Scientist: The target is the cell division protein SepF from Fusobacteriaceae: MVADNNNVDIVFLKPSKFEDCVICAKYIKEDKIVNMNLSQLDDKDSRRVLDYVAGAIFITKADIVNVGNRIFCSVPVNKSFLNETDRESVRDYETEEEIIRG

The starting nanobody, numbered sequentially along its chain, is: QVQLVESGGGVVQPGRSLRLSCAASGFTSQFFAMGWYRQAPGKQRELVASIMAVMGTTNYADSVKGRFTISRDNSKNTMYLQMNSLKPEDTAVYYCARSNSLSGVSISSVNKWGQGTQVTVSS

Modelled complex:
Amino acid sequence: MVADNNNVDIVFLKPSKFEDCVICAKYIKEDKIVNMNLSQLDDKDSRRVLDYVAGAIFITKADIVNVGNRIFCSVPVNKSFLNETDRESVRDYETEEEIIRG
Amino acid sequence: QVQLVESGGGVVQPGRSLRLSCAASGFTSQFFAMGWYRQAPGKQRELVASIMAVMGTTNYADSVKGRFTISRDNSKNTMYLQMNSLKPEDTAVYYCARSNSLSGVSISSVNKWGQGTQVTVSS
């Protein structure tokens, strides 16, 4: 019943300071799905964290997505995902092209 | 409401230049990878240039390398495509695209398109 780190597929992190980016990069390097809630950081520190982990993202060929509310998710290259967080209203689900054209 | 509005298209002679703009509203564009796609009549939409949300890395289709430059002005929330040495094969509707991914602008990752701006290169 004790979960060990090697059995964990997904890590949720909420960095409170820039230096926490090292832990984010560590799990990205380990090919975990890493959800980074940067809401405790301002835009500048959020940018710095993202730029720091970009190296690990590039090397592992992972993908990193903006899921909204200062939350960013890194997904390993061998996983697929669907991001539905940017849909606006029920209209968007029916026809995005019509909504855009107005 | 999230919007992308392209401008700067037109009709030009071969060898001339155009600069496309993509004004973003309803979101902060620096936290998204963005790109320019183009579609000629009867052709599939193809990626022309992209700029990552992190590190500012840019990528280009082989057919436009050395002639086109993508850039971003975060203070104006606007992305640009400088198109130099235009050729007739560059004729297409050009679309601004926003990606869910911070590191790529594959067509499957695009979640917002602009309306498009026509570029026509002809004698």

Colleague: Every structure and effect on binding here comes from computation, not experiment.

Scientist: What does N100M/S103D do in the binder's CDR3?

Colleague: Predicted affinity falls sharply. In the starting design, binder Asn100 forms a backbone hydrogen bond with target Asn66, and binder Ser103 hydrogen-bonds to target Asp63. The variant cannot be placed reliably. An aspartate may repel that acidic target residue, but this round does not separate the edits.

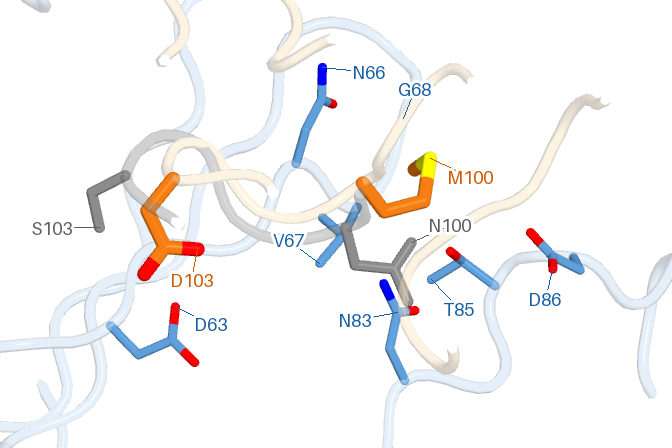
N100M/S103D near target Asp63, Asn66 and Asn83, with old side chains gray, new ones orange and target residues blue. In every panel, a dashed line is a polar contact in that particular model; the discussion ignores those that don't recur across predictions.

Scientist: And L102V, in the same loop?

Colleague: Predicted affinity is about unchanged. Binder Leu102 lies against target Leu50, Ile64, Val65, Asn66 and Phe72. In a shifted pose, valine reaches only Ile64 and Phe72 of these but keeps the backbone hydrogen bond to Ile64, which may be enough. Leucine stays.

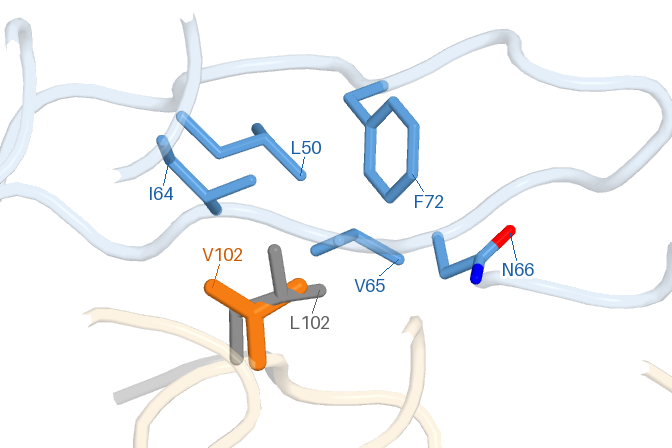
L102V beside target Leu50, Ile64 and Phe72.

Scientist: What about F31L/L102V?

Colleague: That pair is predicted to bind more weakly than the start. Binder Phe31, in CDR1, rests against target Asp43, Arg47, Leu50 and Phe72, sharing the last two with binder Leu102. Shrinking both side chains could underfill this patch, though the new geometry is uncertain.

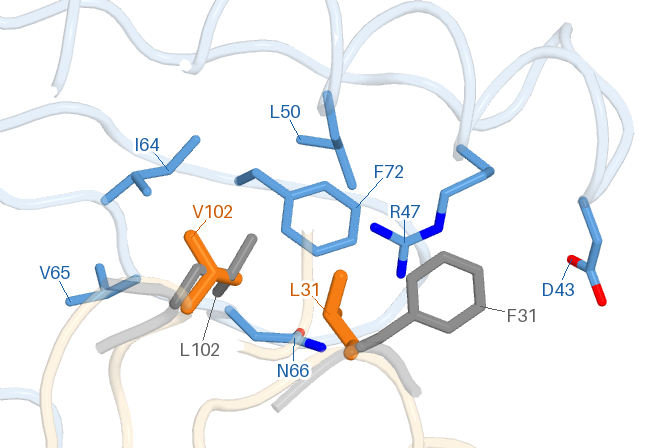
F31L/L102V laid onto the earlier pose, near target Arg47, Leu50, Ile64 and Phe72.

Scientist: How does F31L/N111D fare?

Colleague: It is predicted to destabilize the complex. Besides removing the ring, it replaces binder Asn111, a CDR3 hydrogen-bond partner of target Asp86, with an acid. Repulsion is plausible, but there is no dependable structure to show it.

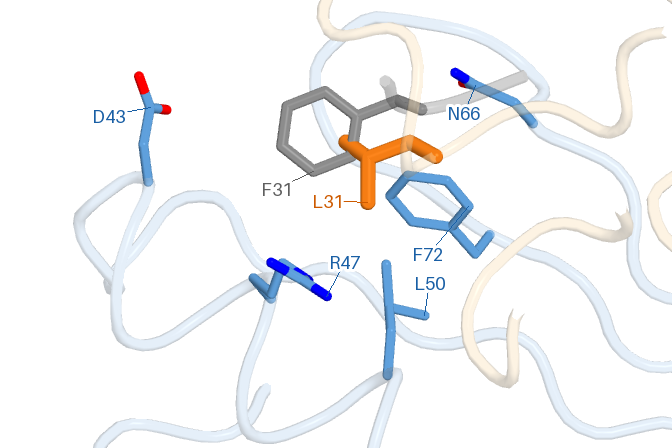
F31L among target Asp43, Arg47, Leu50 and Phe72.

Scientist: What happens with Q30N/S101Y?

Colleague: Predicted affinity falls. Originally, the backbone of binder Gln30 hydrogen-bonds to target Arg47, and binder Ser101 to target Asp63. One side chain shortens and the other grows much bulkier, but without a trustworthy pose the cause remains open.

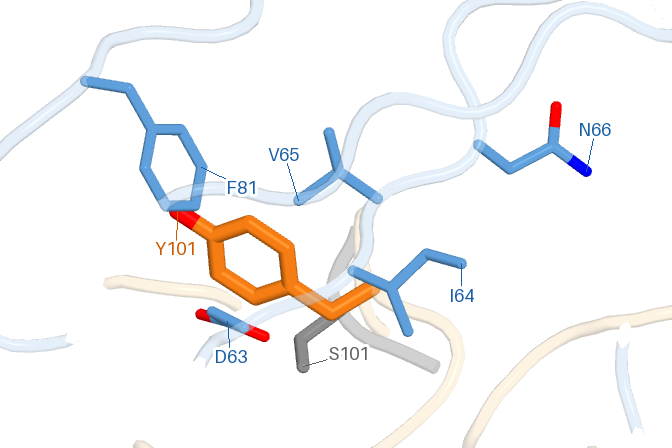
S101Y superimposed on the earlier pose, near target Asp63, Val65 and Phe81.

Scientist: And F31L alone?

Colleague: The nanobody is predicted to bind more weakly, so this edit by itself could account for the losses in the pairs containing it. Its placement is unresolved. Leucine is still hydrophobic, but probably cannot match the broad, flat ring lying against target Arg47, Leu50 and Phe72.

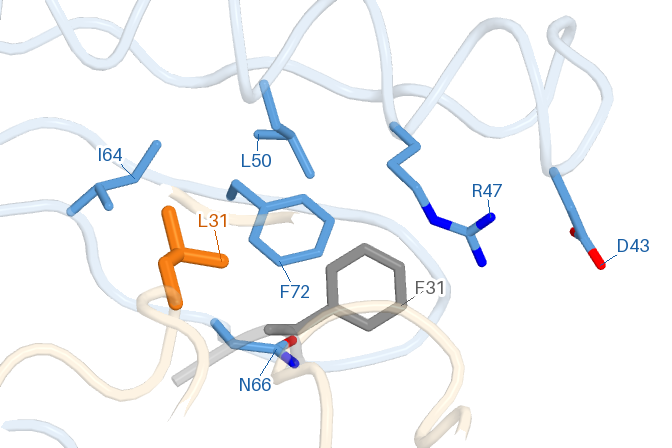
F31L with target Arg47, Leu50, Asn66 and Phe72.

Scientist: What does F31L/V54Y give?

Colleague: A fall in predicted affinity. Binder Val54, in CDR2, touches Leu50 and Ala54 on the target helix. No reliable arrangement emerges for the variant, and since F31L is costly alone, the tyrosine's own effect is unknown.

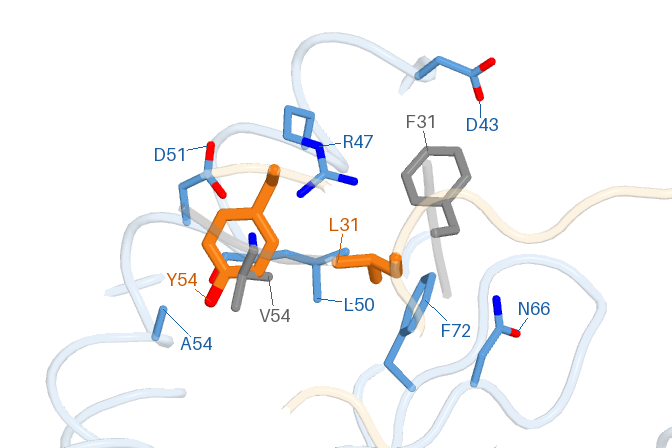
F31L/V54Y laid onto the earlier pose, beside target Arg47, Leu50, Ala54 and Phe72.

Scientist: How about V54L?

Colleague: Predicted affinity rises, and this becomes the running best. Binder Leu54 keeps the contacts with target Leu50 and Ala54 and also reaches target Ile57. The longer side chain appears to cover more of the helix's hydrophobic face.

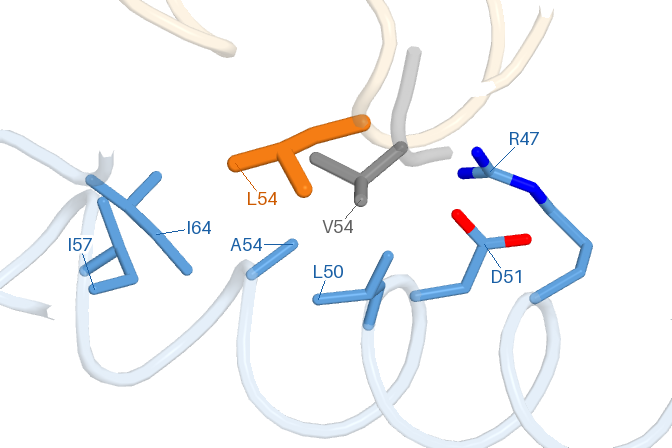
V54L beside target Leu50, Ala54 and Ile57.

Scientist: With V54L carried forward, what does S29F/M52A do?

Colleague: It is predicted to stabilize the complex greatly, and both edits join the running best. Neither position, in CDR1 and CDR2 respectively, steadily touches the target before or after. The pose shifts: binder Gln30 settles against target Arg47, while binder Leu54 and Leu102 lose target Ile57 and Leu50, respectively. These contacts do not explain the gain. The loops may be better shaped, but neither edit can be credited alone.

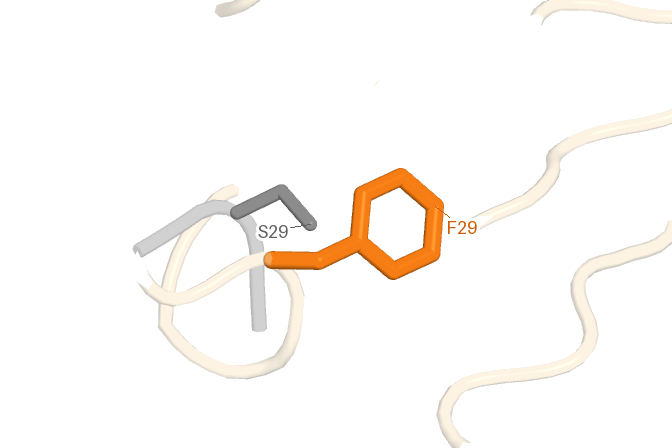
S29F, with no target residue close enough to be drawn.

Scientist: What does F31L/N111D do on this background?

Colleague: Predicted affinity falls steeply. In the running best, binder Phe31 still lies against target Asp43, Arg47, Leu50 and Phe72. The variant has no credible pose, so the missing ring and the added negative charge remain only suspects.

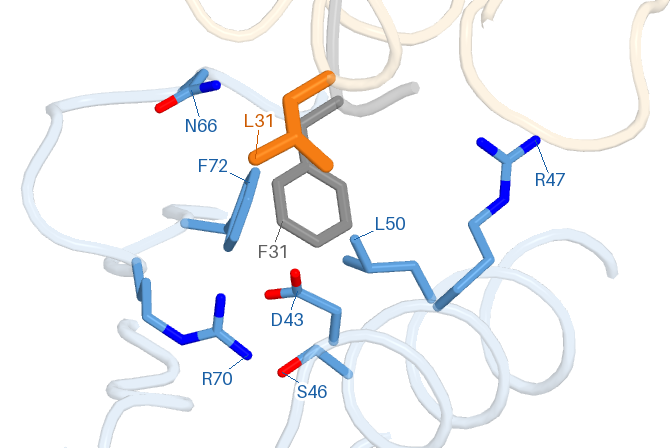
F31L near target Asp43, Arg47, Leu50 and Phe72.

Scientist: And F31I?

Colleague: It is predicted to bind far more weakly. Where isoleucine sits is unclear, but it is another aliphatic side chain that fails to replace binder Phe31. That suggests this patch needs the ring's size and shape as well as its hydrophobicity.

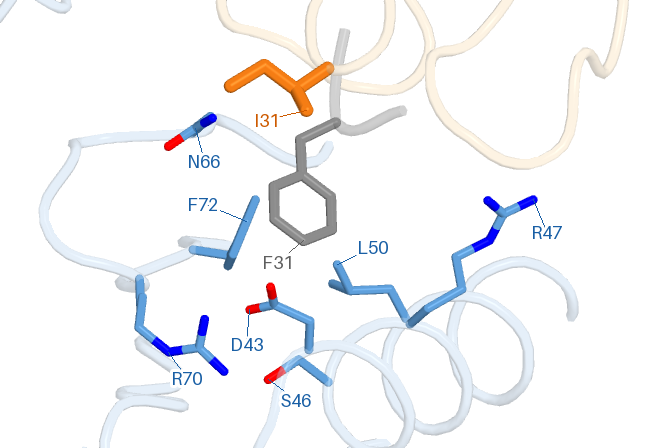
F31I among target Asp43, Arg47, Leu50 and Phe72.

Scientist: What about T28Y/F32N, also in CDR1?

Colleague: The pair is predicted to destabilize the complex severely. Binder Tyr28, like the threonine, only grazes target Asp43. Binder Asn32 hydrogen-bonds to target Asn66, where phenylalanine had packed. As the pose moves, binder Ser103 regains a hydrogen bond to target Asp63, but binder Phe31 loses target Asp43. Polar groups must shed water to pair up, so the new bonds may not repay the lost packing.

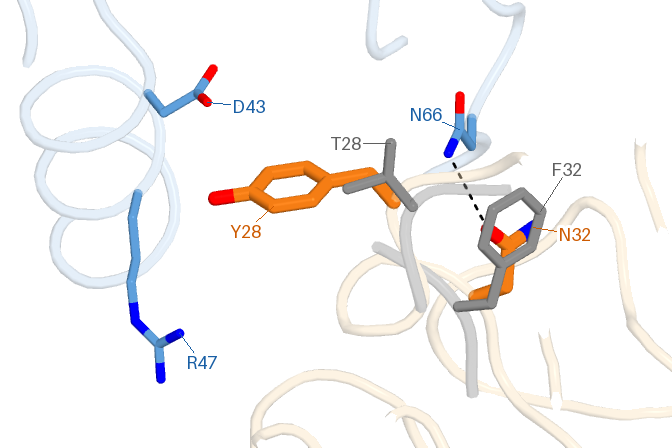
T28Y/F32N with target Asp43, Arg47 and Asn66.

Scientist: How does N100Y/S101L turn out?

Colleague: It is predicted to bind more tightly, and both edits enter the running best. Binder Tyr100 keeps the backbone hydrogen bond with target Asn66 and adds packing against target Val65, Phe81 and Asn83. Binder Leu101 trades serine's hydrogen bond to target Asp63 for contact with that same Val65 and Phe81. The pose adjusts, with binder Ser103 bonding to target Asp63 and binder Leu102 leaving target Val65. Together, the edits seem to bury a hydrophobic patch that the small polar residues left underused.

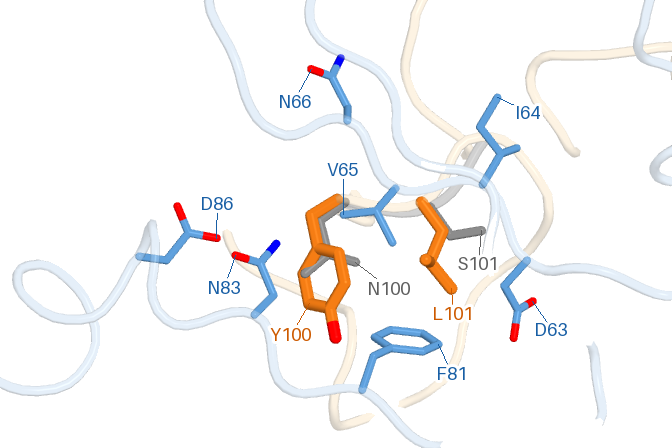
N100Y/S101L near target Asp63, Val65, Asn66, Phe81 and Asn83.

Scientist: From there, what does T28H/M55W do?

Colleague: Predicted affinity falls. Binder His28 turns a glancing contact with target Asp43 into a hydrogen bond. Binder Trp55 retains methionine's contacts with target Ala54 and Phe58 and adds target Gly55. In the shifted pose, binder Arg98 forms a salt bridge with target Asp86, and binder Leu101 touches target Asp63. These added contacts do not explain the loss, though tryptophan might be too bulky against the helix.

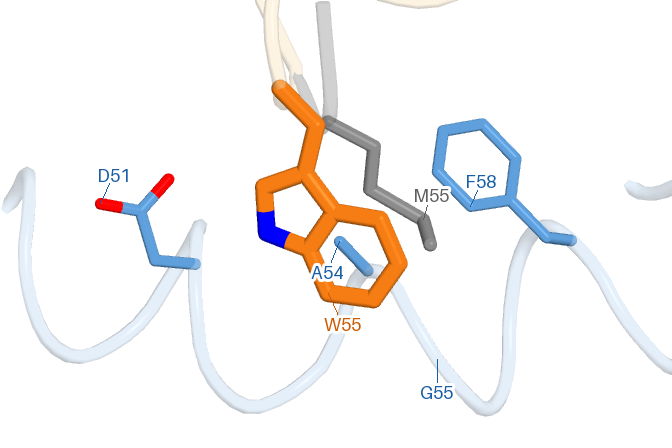
M55W beside target Ala54, Gly55 and Phe58.

Scientist: And F31M/L101D?

Colleague: That variant is predicted to bind much more weakly. It removes the binder's ring from target Leu50 and Phe72 and puts a charge where leucine covered target Val65 and Phe81. Either could be costly, but the bound arrangement is too uncertain to say more.

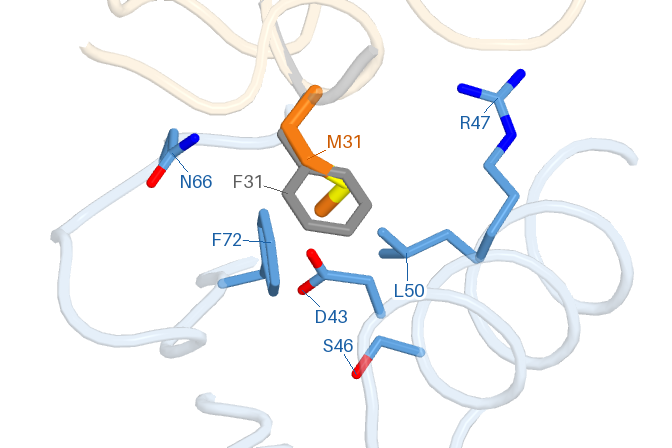
F31M overlaid on the earlier pose, near target Arg47, Leu50 and Phe72.

Scientist: What about L101Y alone?

Colleague: It is predicted to destabilize the complex. Binder Tyr101 still meets target Val65 and Phe81 and now touches target Asp63. However, the pose changes, and binder Ser103 loses its hydrogen bonds to target Asp63 and the backbone of target Ile64. The larger side chain may disturb its neighbour's interactions.

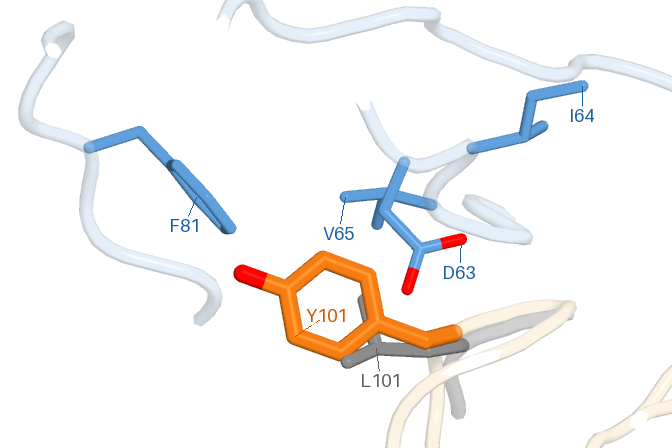
L101Y with target Asp63, Ile64, Val65 and Phe81.

Scientist: How does F32M/M55L compare?

Colleague: Predicted affinity holds roughly steady, and neither edit is kept. Binder Met32 only brushes target Asn66, where phenylalanine packed, while binder Leu55 preserves the contacts with target Ala54 and Phe58. A shift also brings binder Leu101 against target Asp63. Both edits may be tolerated, or their effects may cancel.

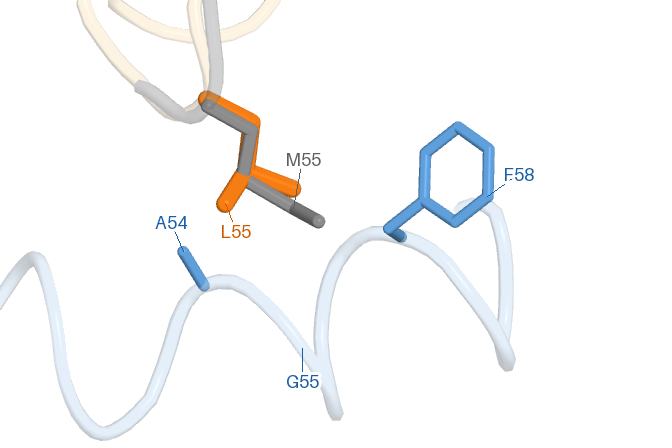
M55L beside target Ala54, Gly55 and Phe58.

Scientist: Which design is best overall?

Colleague: The one carrying S29F/M52A/V54L/N100Y/S101L, which has a confidently modelled interface and is predicted to bind far more tightly than the start: QVQLVESGGGVVQPGRSLRLSCAASGFTFQFFAMGWYRQAPGKQRELVASIAALMGTTNYADSVKGRFTISRDNSKNTMYLQMNSLKPEDTAVYYCARSYLLSGVSISSVNKWGQGTQVTVSS

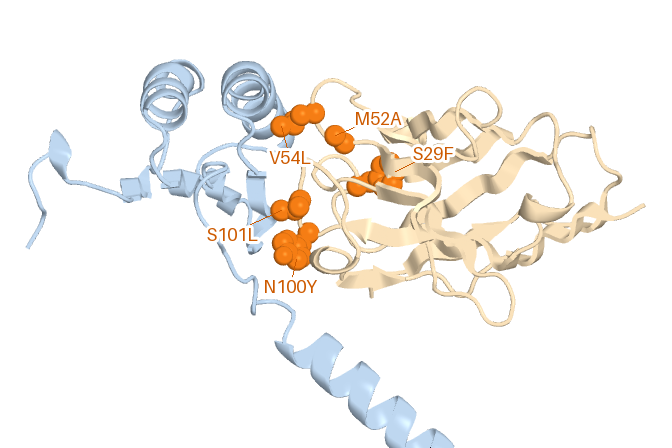
The whole final complex, with the target pale blue, the binder pale orange and side chains that differ from the start as orange spheres.

Scientist: So what does this target want from a binder?

Colleague: The predictions favor hydrophobic coverage of the target's helix and neighbouring strands. Binder position 31 prefers phenylalanine against target Arg47, Leu50 and Phe72. Further along the helix, leucine beats valine at binder position 54, and methionine, or perhaps leucine, suits binder position 55.

In CDR3, they favor binder Tyr100 and Leu101 together over target Val65 and Phe81, with leucine or valine at binder position 102. Backbone hydrogen bonds hold this loop to target Ile64 and Asn66, while binder Ser103 and Asn111 offer neutral partners to target Asp63 and Asp86. Binder Phe29 and Ala52 are strongly favored as a pair, despite making no steady target contact.

The clearest things to avoid in the binder are aliphatic replacements for Phe31 and tyrosine in place of Leu101. Aspartate at binder positions 101, 103 or 111 also looks unfavorable, as do T28Y/F32N and T28H/M55W, although that evidence comes only from paired edits.